# Reading a nanobody interface on TsaE

The target was TsaE from Abyssicoccus albus, a protein of the bacterial pathway that adds threonylcarbamoyladenosine to tRNA. Its site combined a short helical stretch, strand edges and neighboring loops. The binder was a 112-residue nanobody.

Target sequence: MILSRICTIDEVDQVIKDFLPYIKEGTLIQLTGDLGSGKTYFVQRLAKFLNINGPIKSPTFTIVKSYPFKLNDFQGVLHHMDAYRLEDSDDFALFEDVFNNENGISIVEWPIFVKDEIDQSSLSTIHVKINYTDDMDERQYIIE

Starting nanobody: EVQLVESGGGLVQAGGSLRLSCVASGITLINRPLAWYRQPPGNERDWVATIALERTKYADSVKGRFTVSRDNAKNTLYLQMNSLEPEDTATYYCWDDYDNIWGQGTLVTVSS

Predicted structure:
Amino acid sequence: MILSRICTIDEVDQVIKDFLPYIKEGTLIQLTGDLGSGKTYFVQRLAKFLNINGPIKSPTFTIVKSYPFKLNDFQGVLHHMDAYRLEDSDDFALFEDVFNNENGISIVEWPIFVKDEIDQSSLSTIHVKINYTDDMDERQYIIE
Amino acid sequence: EVQLVESGGGLVQAGGSLRLSCVASGITLINRPLAWYRQPPGNERDWVATIALERTKYADSVKGRFTVSRDNAKNTLYLQMNSLEPEDTATYYCWDDYDNIWGQGTLVTVSS
């Protein structure tokens, strides 16, 4: 358990700031949460802390989008994958960089569809879960 | 306490059918990414099928024979297994990706 915190949308940046020291080169983040829970917003805010400019959207059609970043001495590529539409017939060579990103960060939405690839990867994995609470203005972040 | 409990295993002749159930307690299965795995005797656990939202995915060895589904009203995940073969003999487990929770398993034996 890295952290478990209930926060408002305005407090998400602090969650990410407290989370950043645990992200090393070669980290793969498994990102899960209910529909509309804030997964895309989390990725957008994390990307801003990595000095990535421009709109960040889930790569639903393209499966993966990649963003070079530099944060002080930590530089590499952020691979953002949405595995929901991944087919067995897709050319896996196009996506293998997500699972061997030893110098950067990978984020995988819908990790269940690529569990074997994650399990076979040498990357360090972190699981970010975003849950609803009883308060519509709050979310629970669980990072493990 | 969150638990997943599988049932519906048993002895069946080759060519036969079985339907496995996985009942959750302590959580609701609605919108959860869920999967079936199986462990043949003396072997490692193998992936069988996945369901997430409306998307399903199957291992090549079971495509066309097995169907994964979910009944939200009963908080239950199902695996319909048709045209069973002796190679399908295994302990079958359900798995909740969201909380990384495994069931205890249900044994399926397919005799020739």

Residues are numbered sequentially along each chain, without an antibody numbering scheme. Every structure and binding outcome here came from computational prediction, not measurement. Each round made swaps in the nanobody and was compared with the working design, the best one so far.

## CDR2 and the target's aromatic patch

Round 1 tried R55T. The arginine had hydrogen-bonded to the backbone of target Y84 and L86, packed against Y84 and F113, and formed a salt bridge with E87. The predicted effect was negative, and the complex could no longer be placed reliably. Threonine probably lacked the reach and charge for these jobs.

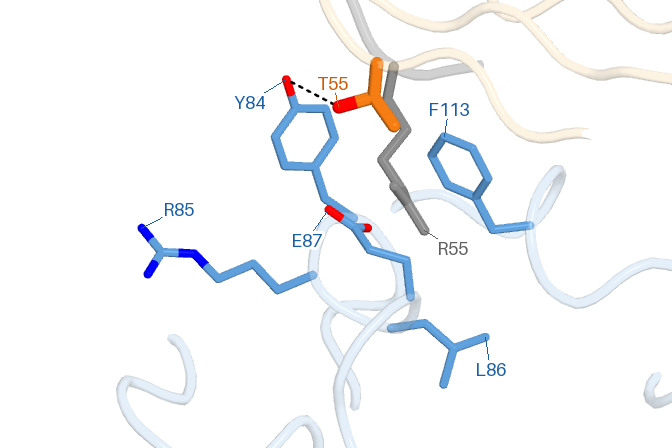
R55T near target Y84, L86, E87 and F113, with the old side chain gray, the new one orange and target residues blue. Dashes in these pictures mark polar contacts in a single prediction; a bond that most other predictions lack is treated as absent in the text.

Round 2 made A52L, enlarging an alanine that lay against target W110 and F113. This had a negative predicted effect and left the pose uncertain. Leucine may have crowded the rings.

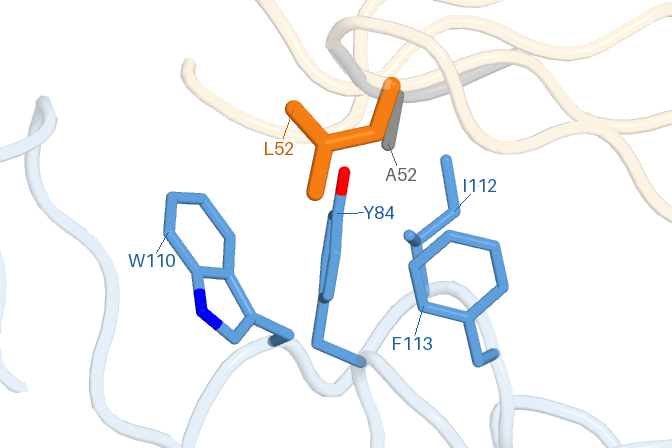
A52L beside target W110, I112 and F113.

## CDR2, CDR3 and the strand edge

Round 3 paired L53A with Y98L. The leucine had rested on target L35, Y84 and W110; the tyrosine had touched target T32, G33, K129 and N131, hydrogen-bonding to the last. The predicted effect was negative, with no dependable pose. Lost nonpolar surface at 53 was one possible cause, but the swaps could not be separated.

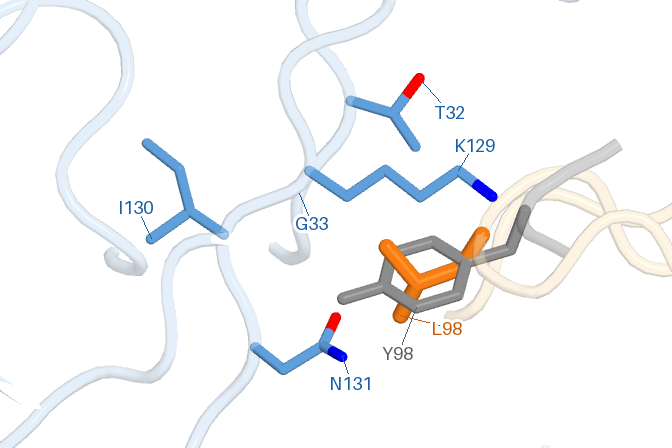
Y98L beside target T32, G33, K129 and N131.

Round 4 combined A52S and L53F, changing both residues that met target W110 from this part of CDR2. Again the predicted effect was negative and the placement unclear. Either a polar hydroxyl or a bulky ring might have fitted the patch poorly.

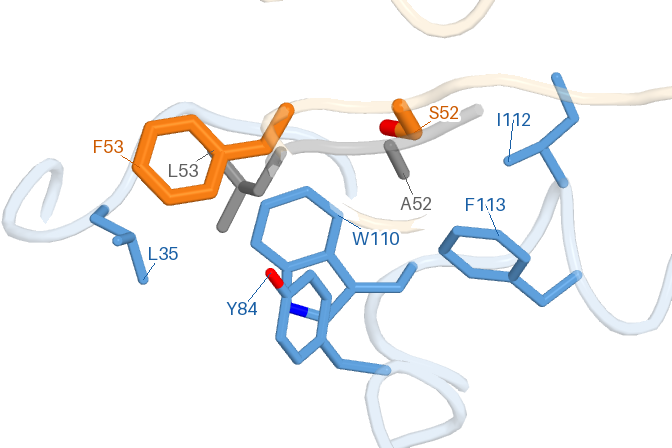
A52S and L53F near target L35, Y84, W110 and F113.

Round 5 made Y98N, replacing the ring that spanned target T32, G33, K129 and N131. The predicted effect was positive, so this became the working design. N98 stayed against target T32 and G33, adding a backbone hydrogen bond to T32. Binder D97 gained a hydrogen bond to the target I112 backbone, while binder D99 lost its salt bridge to K129. The loop may have settled into a better fit.

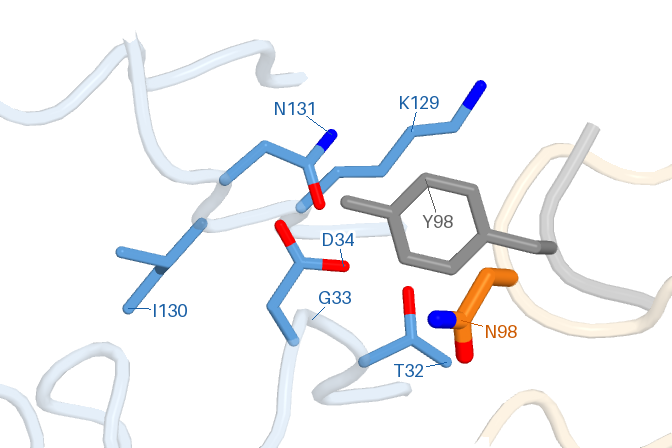
Y98N near target T32, G33, K129 and N131.

## Around target W110 and I112

Round 6 tested L53G alone, removing the side chain that lay on target L35, Y84 and W110. The predicted effect was strongly negative, and no reliable pose emerged. Glycine offers no side chain for packing and loosens a loop, and either could have mattered.

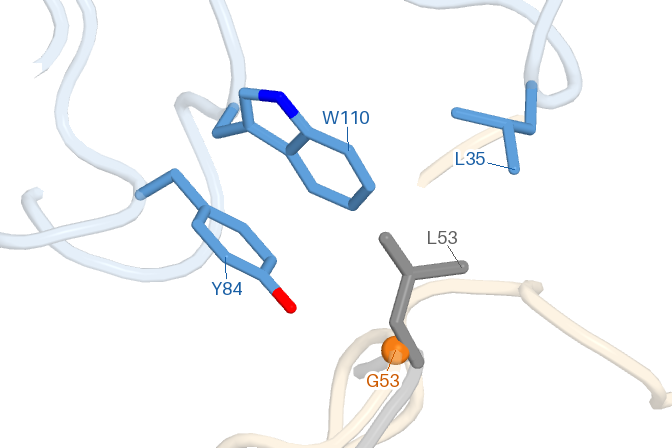
L53G facing target L35, Y84 and W110.

Round 7 joined P33L to D97N. The proline had touched target W110 and I112, while the aspartate had packed on I112 and bonded to its backbone. The pair had a strongly negative predicted effect. With the pose in doubt, neither added bulk nor lost charge could be singled out.

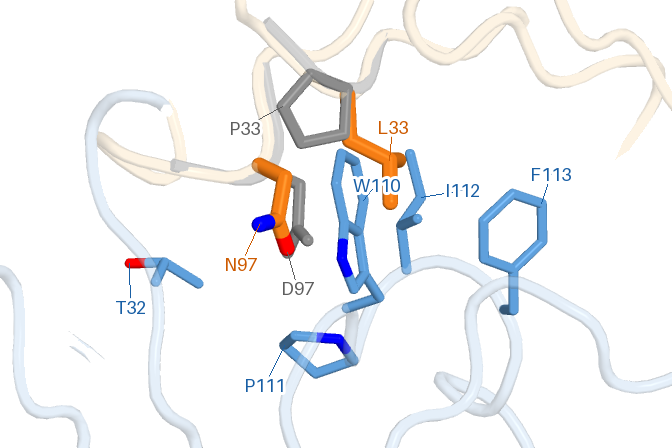
D97N and P33L near target W110 and I112, with the variant overlaid on the earlier design's pose.

Round 8 made T50I and A52F. The threonine had contacted target I112 and F113, and the alanine W110 and F113. The predicted effect was strongly negative, with no settled placement. As with A52L, crowding was plausible: a hydrophobic patch may still have little spare room.

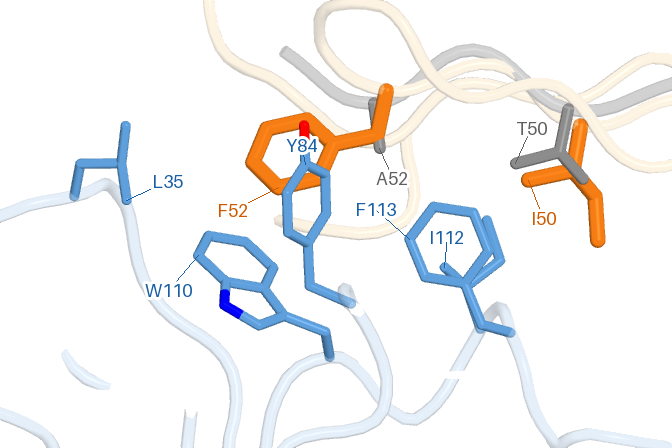
A52F and T50I against target W110, I112 and F113.

## The rim of the site

Round 9 introduced R32V and D99E, at positions that had only grazed target D34 and target K129 and N131, respectively. The positive predicted effect carried both into the working design. V32 made no lasting contact, but E99 formed a salt bridge with target K129, perhaps thanks to its extra methylene. Binder D97 and N100 picked up target P111 and H127, respectively, while N98 loosened from target T32 and G33. Neither swap could claim the gain alone.

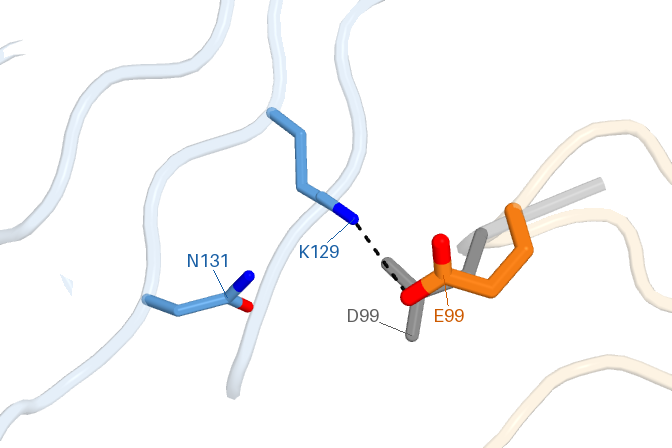
D99E near target K129 and N131.

Round 10 made L34N, L53G and N98D. Binder L34 had brushed target I112, L53 had packed on L35, Y84 and W110, and N98 had skimmed T32, G33, H127 and K129. The predicted effect was strongly negative, and the pose unresolved. L53G had been costly alone and may have sufficed here.

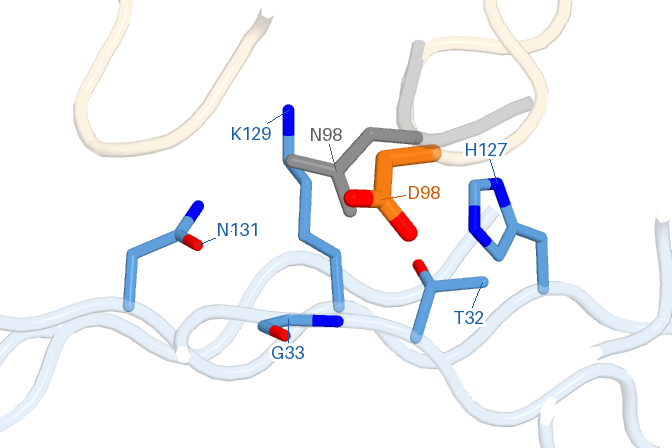
N98D near target T32, G33, H127 and K129, with the variant superposed on the earlier design's pose.

Round 11 combined E54D, at a residue lightly touching target Y84, with N98W, at the loose contact by target T32, G33, H127 and K129. The predicted effect was positive, and both were kept. D54 hydrogen-bonded to target Y84, and W98 packed on target T32, G33 and D34. Binder N31 also bonded to D34, though the recent contacts with target P111 and H127 disappeared. The broad indole or the new hydrogen bonds could have helped.

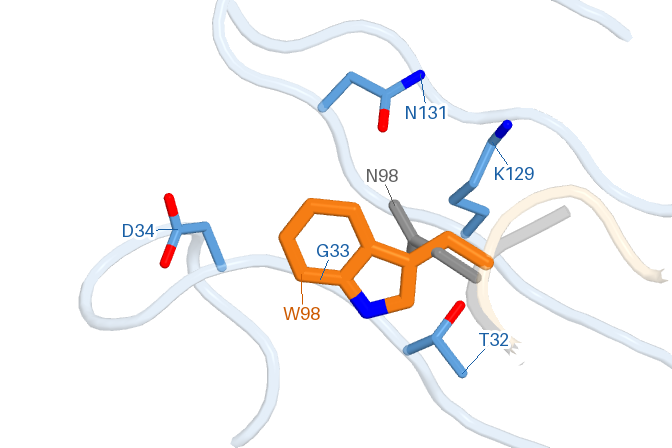
N98W beside target T32, G33 and D34.

## CDR1 and CDR3 between helix and strands

Round 12 tried V32R, P33G and W98D. The valine had no stable partner, the proline lay on target W110 and I112, and the tryptophan covered target T32, G33 and D34. A strongly negative predicted effect followed, without a trustworthy pose. Aspartate at 98 might have been repelled by target D34, though it was never tested alone.

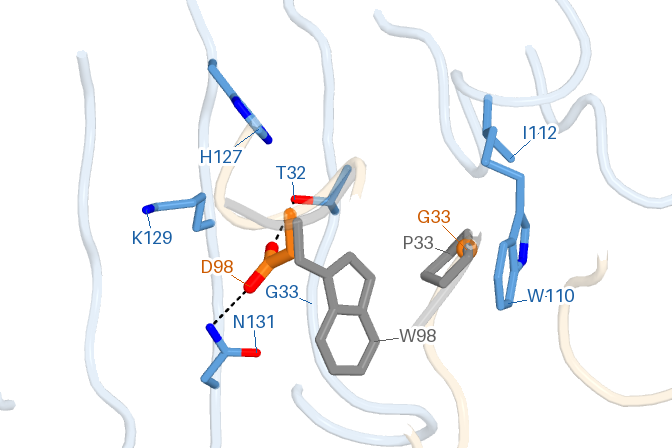
W98D and P33G near target T32, G33, W110 and I112.

Round 13 made L53G, D97F and W98N. The leucine had met target L35, Y84 and W110, the aspartate I112, and the tryptophan T32, G33 and D34. The predicted effect was negative, although a pose held. F97 reached target T32, P111, I112 and H127, and N98 made a backbone hydrogen bond to K129. But G53 only grazed target Y84 and W110, and binder P33 left W110. These and other losses may have outweighed the new packing.

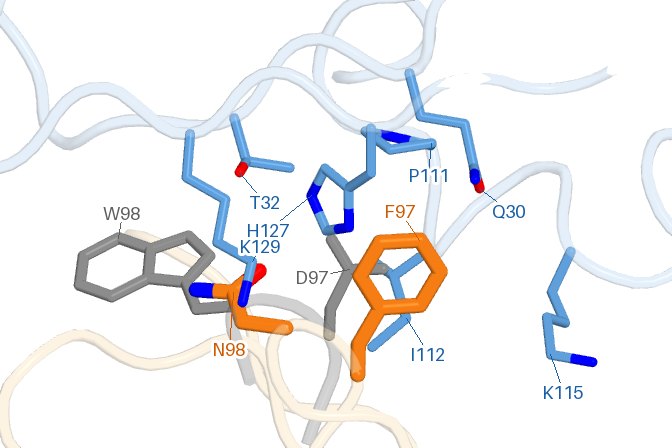
D97F and W98N near target T32, P111, I112, H127 and K129.

Round 14 grouped V32R, P33G and D97F. The valine had been unengaged, the proline on target W110 and I112, and the aspartate on I112. Here the predicted effect was negative. F97 again spanned target T32, P111, I112 and H127, but R32 found no steady partner and G33 scarcely met I112. Binder A35 lost target I112, and binder Y37 lost K115 and D116, possibly offsetting the ring's contacts.

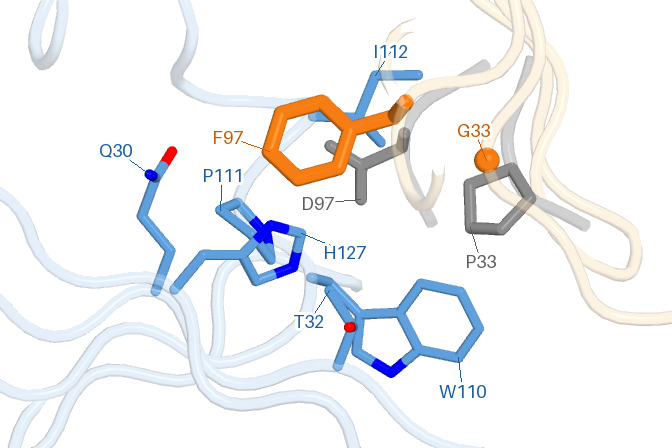
D97F and P33G around target T32, W110, P111, I112 and H127.

Round 15 made P33G, D54E and D97F. The proline had touched target W110 and I112, D54 had hydrogen-bonded to Y84, and D97 had packed on I112. The predicted effect was positive, and all were adopted. G33 and F97 behaved as in round 14, the same A35 and Y37 contacts vanished, and E54 only brushed target Y84. However, binder V32 now packed on target T32 and G33, and R55 added a backbone hydrogen bond to Y84. Valine's packing may explain the contrast with round 14, but position 54 also differed.

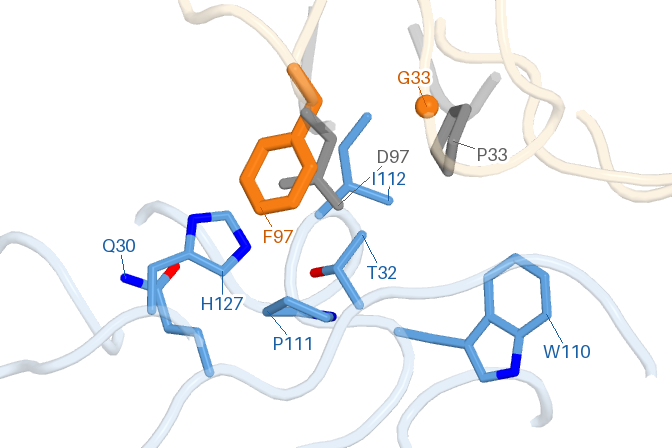
D97F and P33G near target T32, P111, I112 and H127.

## The whole interface

The round 15 design was the best overall, with a confidently modelled interface and a strongly positive predicted effect relative to the start. It carried R32V, P33G, D97F, Y98W and D99E.

Final nanobody: EVQLVESGGGLVQAGGSLRLSCVASGITLINVGLAWYRQPPGNERDWVATIALERTKYADSVKGRFTVSRDNAKNTLYLQMNSLEPEDTATYYCWDFWENIWGQGTLVTVSS

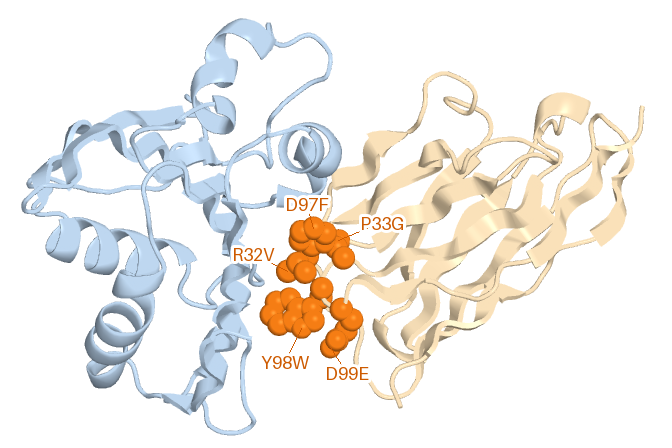
The final complex, with the target pale blue, the binder pale orange and side chains that differ from the start as orange spheres.

The predictions favored a close nonpolar fit around target Y84, W110, I112 and F113: small residues at binder positions 50 and 52, leucine at 53, and the unchanged W95 against I112 and K115. At the target's acidic loop they favored arginine at 55, reaching both E87 and the backbone. Binder K57 and K63 paired with target D88, though neither was varied.

Toward the strands, the favored combination placed F97 between target P111, I112, T32 and H127, W98 along target T32 and K129 to N131, and V32 on target T32 and G33. These worked as a set, since F97 also appeared in poorer designs.

The predictions argued against enlarging binder position 52, stripping the side chain from 53, or replacing R55 with a short neutral residue. Aspartate at 98 and a return to arginine at 32 were also suspect, though both were tried only alongside other swaps.